# A nanobody against a FIST domain-containing protein

How does a binder cover greasy side chains when charged ones lie right beside them? This site on a FIST domain-containing protein from Pseudomonadota mixes leucine, isoleucine and alanine with acids, histidines and an arginine. Burying hydrocarbon is generally favorable, but burying a charge without a partner is costly.

Target: MLHTTLISPHPETPTFLLTCTHTLQRTVIDPIHPAAVQDALGSQHLDLILLTAATELTLAAAEILHHRTGAPVLASNTLNETALPVARYLTDGEVVGLGPLAQTIYIPEGDIMCYALGSEGLLFTGPLFAGGATKHKANRTAIAKLGILPPDTTTHGGSTQGLPLGPLLEK

Starting nanobody: QVQLAESGGGLVQPGGSLRLSCSASGGFSDFLEVGWYRQAPGKQRELVASILLVKDPITNYADSVKGRFTISRDNVEKRVYLEMNNLKPEDTAVYYCNAYRKGREYWGQGTQVTVSS

Here is the predicted structure of the unmutated complex.
């Protein structure tokens, strides 16, 4: 079971801290305030840093947080030209262990890596739906790739915190 | 080698204001983050405020200081400030400047802030 905490709200890349309740593995998705993540962790270990999108904010915060915690950074293999030491570059359809397993789903429009946790009914989409569900009604890749997921999948990202996936994919 | 210097601490009455200043030798042009931490006697050092020095800088504040404290950067004076308003006795601590640049962290020596009637 995965406990999800919103650390830093943001219209495009809100920061989530994930804790596996069985293994106590801790993963942050899209850090933007490294100090805020450290405060939430206290003395607890951070095991993993995931990026859904490579923005000036997420790249800077991930670099600092990696330096301070040693946690490896995983990001899309489309990421270039950064000082950030990425431990593993991700492609579409890979598996990442957060405790529960996450499947990567790459959306080329916007260069976004989504993380789907099927056993938890969770999906992390970063900026994919930022600006509301109707912004993406023409995004055929997201409809095709995410449409195979249960429509009641709890979706977390910009403008979509805790929303069911089905309505987000509709025109 | 970067050295950080804090100034602006002192004794102030409850409800008063202080402005802390942090300077770095050579300025902050290559830094990604500057922050203020504080440590009261017998307590662990805690974050007060931070500023991420990206193109459009973003700030973060501890819940205990939101609405009362403001962190800002002045590129002309090459300083980072912590403006502290409506000070309370629980704000009494040594305040430290912290900064991150390219795999290294730097800390100042600290400046005492005392809020007492």
């Amino acid at each position: 079971m995965l406990h999800t905490t919103l650390i830093s709200p943001h219209p495009e890349t809100p920061t989530f801290l994930l804790t596996c309740t069985h293994t106590l593995q801790r993963t942050v998705i899209d850090p933007i305030h490294p100090a805020a993540v450290q405060d939430a962790l206290g003395s607890q270990h951070l095991d993993l840093i995931l990026l859904t999108a490579a923005t000036e904010l997420t790249l800077a915060a991930a670099e600092i947080l990696h330096h301070r915690t040693g946690a490896p950074v995983l990001a899309s293999n489309t990421l270039n030209e950064t000082a950030l030491p990425v431990a593993r570059y991700l492609t579409d359809g890979e598996v990442v262990g957060l405790g529960p397993l996450a499947q990567t789903i790459y959306i080329p429009e916007g260069d976004i890596m989504c993380y789907a946790l099927g056993s938890e009914g969770l999906l992390f989409t970063g900026p994919l739906f930022a600006g509301g569900a109707t912004k993406h009604k023409a995004n055929r890749t997201a409809i095709a790739k995410l449409g195979i997921l249960p429509p009641d999948t709890t979706t977390h990202g910009g403008s979509t915190q805790g929303l069911p996936l089905g309505p987000l994919l509709e025109k | 080698q970067v050295q950080l210097a804090e100034s602006g601490g002192g004794l102030v009455q409850p409800g008063g204001s202080l402005r802390l200043s942090c300077s770095a030798s050579g300025g902050f042009s290559d830094f990604l983050e500057v922050g203020w931490y504080r440590q009261a006697p017998g307590k662990q050092r805690e974050l007060v405020a931070s500023i991420l020095l990206v193109k459009d800088p973003i700030t973060n504040y501890a819940d205990s200081v939101k609405g009362r404290f403001t962190i800002s950067r002045d590129n002309v004076e090459k300083r980072v400030y912590l403006e502290m308003n409506n000070l309370k006795p629980e704000d009494t601590a040594v305040y430290y400047c912290n900064a991150y640049r390219k795999g290294r962290e730097y800390w100042g020596q600290g400046t005492q802030v005392t809020v007492s009637s």

All structures and binding outcomes here are predictions from a modeled interface, with nothing measured. Numbering is sequential along each chain, without an antibody scheme. Each step modifies the best design so far, called the reference.

## The CDR loops along the target's helical face

Step 1. Would the variant with L32K in CDR1 and V54F in CDR2 bind more weakly than the reference, or more strongly?

Prediction: More weakly, most likely. Binder L32 rests against target I64, and binder V54 against target E56. The variant has no reliable placement, so its contacts are unknown. The new charge or the bulkier ring could be responsible, and neither is kept.

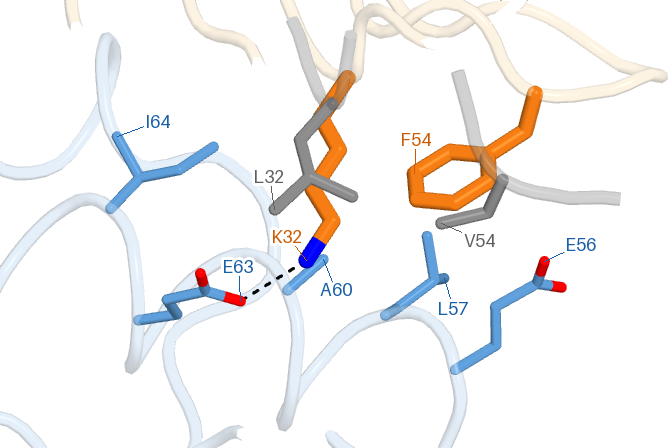
L32K and V54F near target E56, L57, A60, E63 and I64, with old side chains gray, new ones orange and target residues blue. Here and below, any dashes link polar atoms that lie close in one sampled model; the text counts only contacts that most of the models share.

Step 2. True or false: Y100N with G103R, both in CDR3, changes binding very little.

Prediction: False; modeled binding deteriorates sharply. Binder Y100 hydrogen-bonds to target E63 and lies against E63, I64 and H67, while the backbone of binder G103 bonds to target H67. The variant cannot be positioned with confidence. Losing the ring is a plausible cause, though this pair does not isolate it.

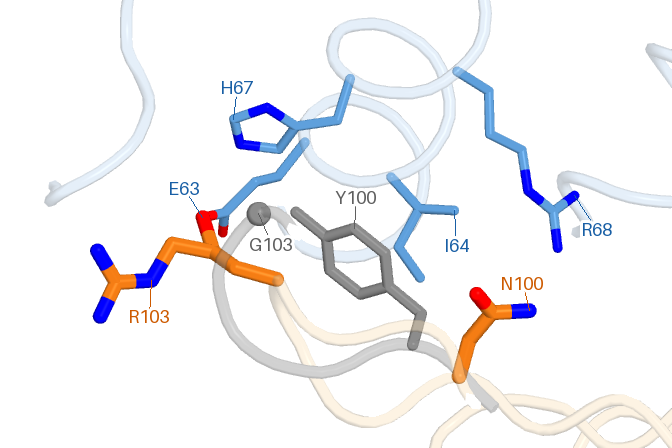
Y100N and G103R beside target E63, I64, H67 and R68.

Step 3. What is the binding outcome of E33I in CDR1?

Prediction: A large reduction. Binder E33 forms a salt bridge with target R68, which isoleucine cannot do. No dependable complex emerges, perhaps because the arginine loses a polar partner.

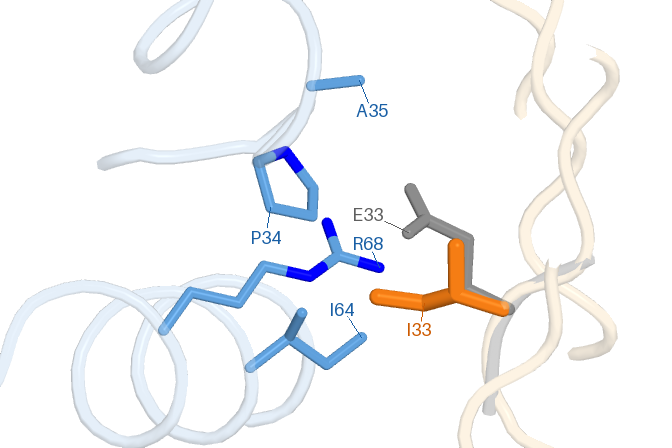
E33I, laid onto the earlier design's pose, with target P34, A35, I64 and R68.

Step 4. Does the L32A variant outperform the reference at binding?

Prediction: No, it underperforms badly, and its position on the target is uncertain. Alanine may be too short to cover target I64 as leucine does, while offering no polar group in exchange. The starting design remains the reference.

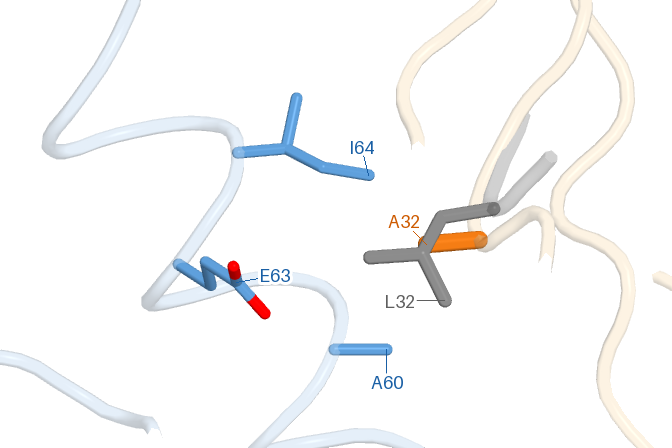
L32A near target A60, E63 and I64.

## Around target E56 and R68

Step 5. Should we prioritize K55S in CDR2 when choosing which binders to make?

Prediction: Yes; expected binding rises. Binder K55 hydrogen-bonds to target E56 through its backbone. Serine keeps that bond and adds one from its side chain, suggesting that a short hydroxyl meets this carboxylate better than a long, flexible amine. K55S joins the reference.

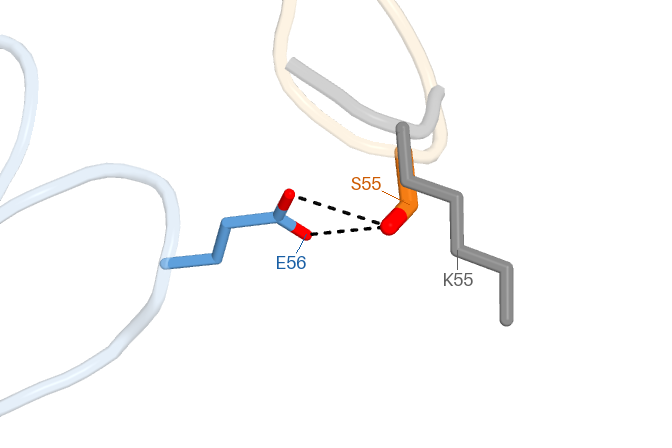
K55S beside target E56.

Step 6. True or false: E105D in CDR3 would boost affinity for the target.

Prediction: True, computed affinity goes up. Both acids form a salt bridge with target R68, but glutamate leans on target H67, whereas aspartate lies against R68 itself. The shorter chain may hold the charge pair more snugly. Binder E33 loses a contact with target I64, yet E105D is carried forward.

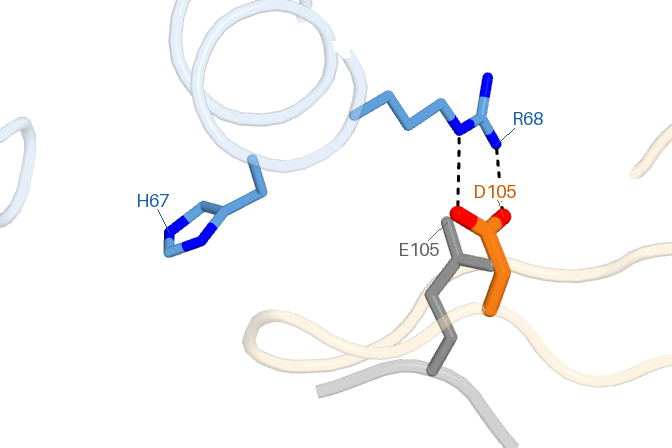
E105D with target H67 and R68.

## CDR3 beside target E63 and H67

Step 7. Would Y100F with G103D make binding weaker or stronger?

Prediction: Weaker, most likely. Phenylalanine still touches target I64 and H67 but loses both the hydrogen bond and the packing with target E63. Binder D103 rests on target H67, which glycine only grazes, and binder T59 loses its backbone bond to target H33. The missing hydroxyl or the added acid could explain the decline.

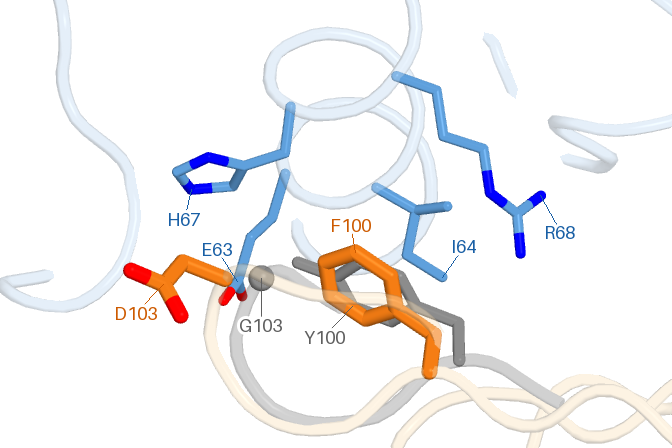
Y100F and G103D with target E63, I64, H67 and R68.

Step 8. True or false: Y100F paired with S50N in CDR2 makes little difference to binding.

Prediction: False; modeled binding deteriorates greatly. Binder F100 lies against target E63, I64 and H67, again without the hydrogen bond. Binder residue 50 only brushes target A35, before and after. Elsewhere, binder L47, L52 and I58 lose their respective contacts with target A35, A60 and I32, which suggests a looser fit. Both phenylalanine variants fare worse, but neither tests the hydroxyl alone.

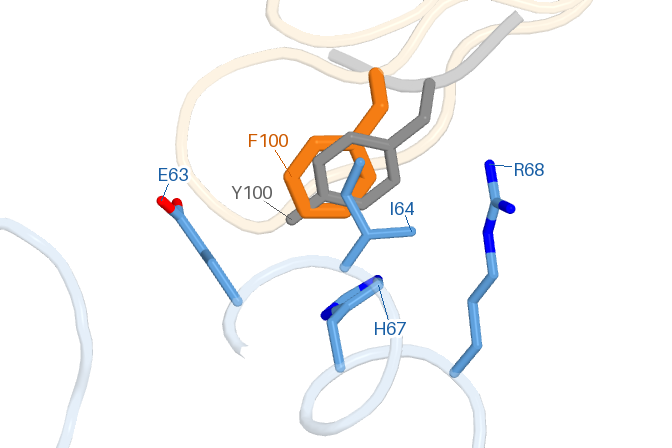
Y100F among target E63, I64, H67 and R68.

## Between target H33 and R68

Step 9. What happens to binding with E33L and S50H?

Prediction: A large reduction. Binder E33 touches target P34 and pairs with R68; leucine trades both for contact with target I64. Binder H50 presses against target H33, P34 and A35, while binder I58 leaves target I32 and binder T59 loses its backbone bond. The new packing apparently cannot repay these losses.

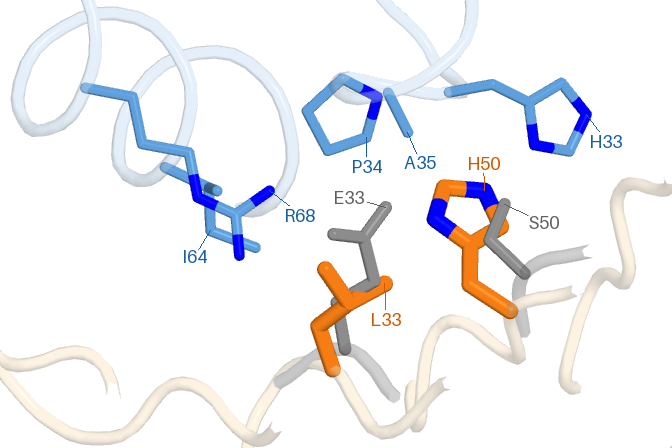
E33L and S50H with target H33, P34, A35, I64 and R68.

Step 10. Does the variant with E33Q and S50G outperform the reference?

Prediction: No, it underperforms. Glutamine replaces the salt bridge to target R68 with a hydrogen bond and gives up target P34, while glycine makes no lasting contact. Keeping a polar partner for the arginine may explain why the loss is milder than with isoleucine or leucine, although S50G clouds the comparison.

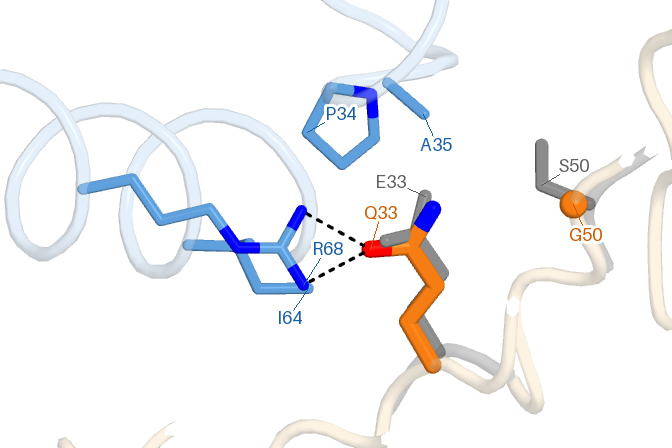
E33Q and S50G near target P34, A35, I64 and R68.

Step 11. Should we prioritize T59S in CDR2 together with G103R?

Prediction: Yes; expected binding rises. Binder residue 59 goes from a backbone bond with target H33 to a glancing touch, while binder residue 103 does the reverse at target H67. Either substitution could supply the gain, and both enter the reference. Since arginine is acceptable here, suspicion for step 2 falls more heavily on Y100N.

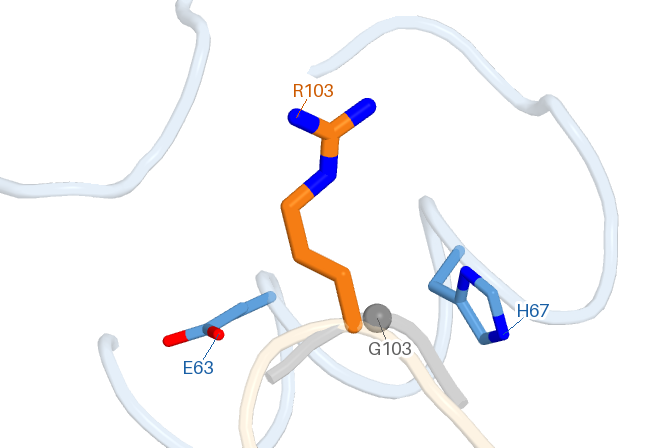
G103R beside target E63 and H67.

## The nonpolar patch and its borders

Step 12. True or false: L52R in CDR2 with D105Y would boost affinity.

Prediction: False; computed affinity falls steeply. Binder L52 covers target L57 and A60, and binder D105 pairs with target R68. The variant yields no trustworthy arrangement. It brings a charge to a nonpolar surface and removes a salt-bridging acid, and either could be costly.

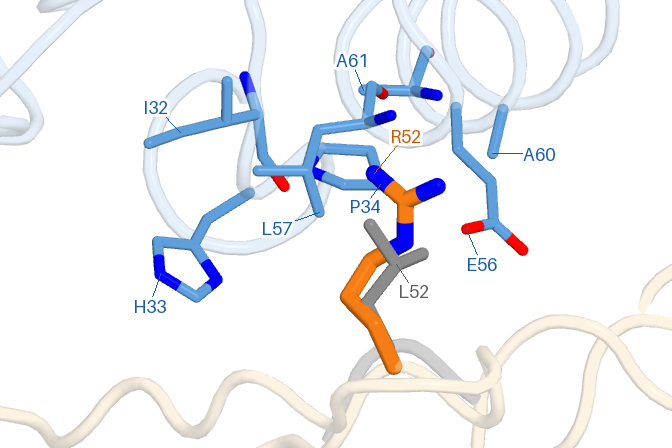
L52R, laid onto the earlier design's pose, with target residues including I32, H33, L57 and A60.

Step 13. Would the variant with L32R and S50L bind more weakly or more strongly?

Prediction: Much more weakly, most likely. In the reference, binder L32 touches target A60 and I64, and binder S50 skims target A35. With no reliable structure for the variant, we can only suspect the positive charge at 32 or crowding at 50.

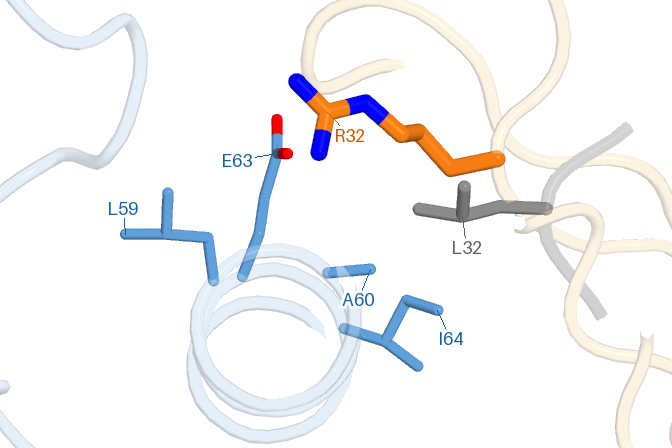
L32R near target L59, A60, E63 and I64.

Step 14. True or false: L32E with N98S in CDR3 changes binding very little.

Prediction: False; modeled binding improves, and both substitutions are kept. Their own contacts do not explain why. Binder E32 gives up target A60 and I64 and sits near the like charge of target E63, while binder S98 lacks asparagine's hydrogen bond to target R68. Binder L52 also loses target A60.

The benefit may come from a shift in fit. Binder R103 now forms a salt bridge with target E63 and lies along target H67, and binder E33 gains a hydrogen bond to the backbone of target A35.

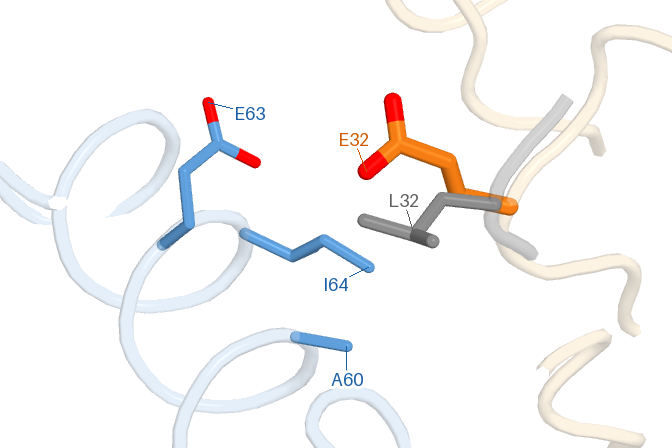
L32E near target A60, E63 and I64.

Step 15. What is the binding outcome of E33P with S50D?

Prediction: A large reduction, with no convincing placement on the target. Proline removes the binder carboxylate that engages target A35 and R68, and it constrains the backbone. Aspartate adds charge where binder S50 only grazes target H33 and A35. Either may contribute, and the reference stands.

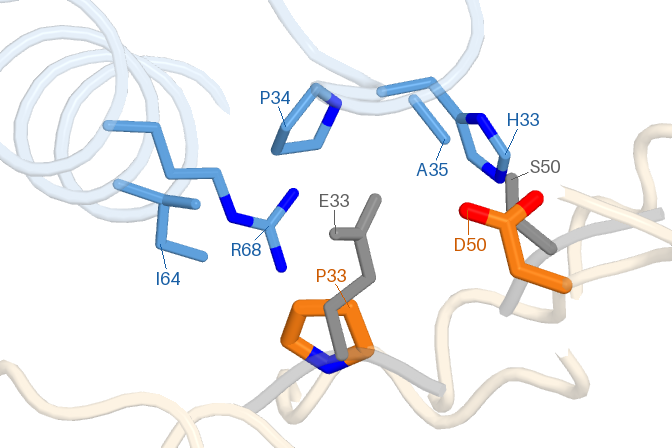
E33P and S50D with target H33, P34, A35, I64 and R68.

## The whole interface

The best design carries L32E, K55S, T59S, N98S, G103R and E105D. It is predicted to bind far better than the start, with a confidently modeled interface.

Final nanobody: QVQLAESGGGLVQPGGSLRLSCSASGGFSDFEEVGWYRQAPGKQRELVASILLVSDPISNYADSVKGRFTISRDNVEKRVYLEMNNLKPEDTAVYYCSAYRKRRDYWGQGTQVTVSS

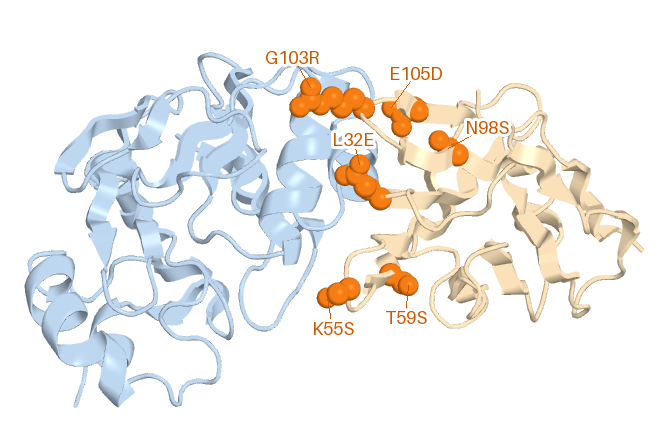
The final complex, with the target pale blue, the binder pale orange and side chains that differ from the start as orange spheres.

So what does this target want? The predictions favor acids at binder positions 33 and 105 to meet target R68, with glutamate at 33 and the shorter aspartate at 105. They favor serine at binder 55 for target E56. Binder Y100 and R103 suit target E63 and H67, though that evidence comes from paired substitutions.

Nonpolar side chains supply much of the remaining contact: binder L47 against target A35 and D39, and binder L52, V54 and I58 around target L57. None of these is tested alone. Binder position 32 accepts glutamate, at least alongside N98S.

The predictions discourage removing the acid at binder 33 or shrinking 32 to alanine. Less certainly, they argue against positive charge at binder 32 or 52, and against replacing binder S50 or Y100.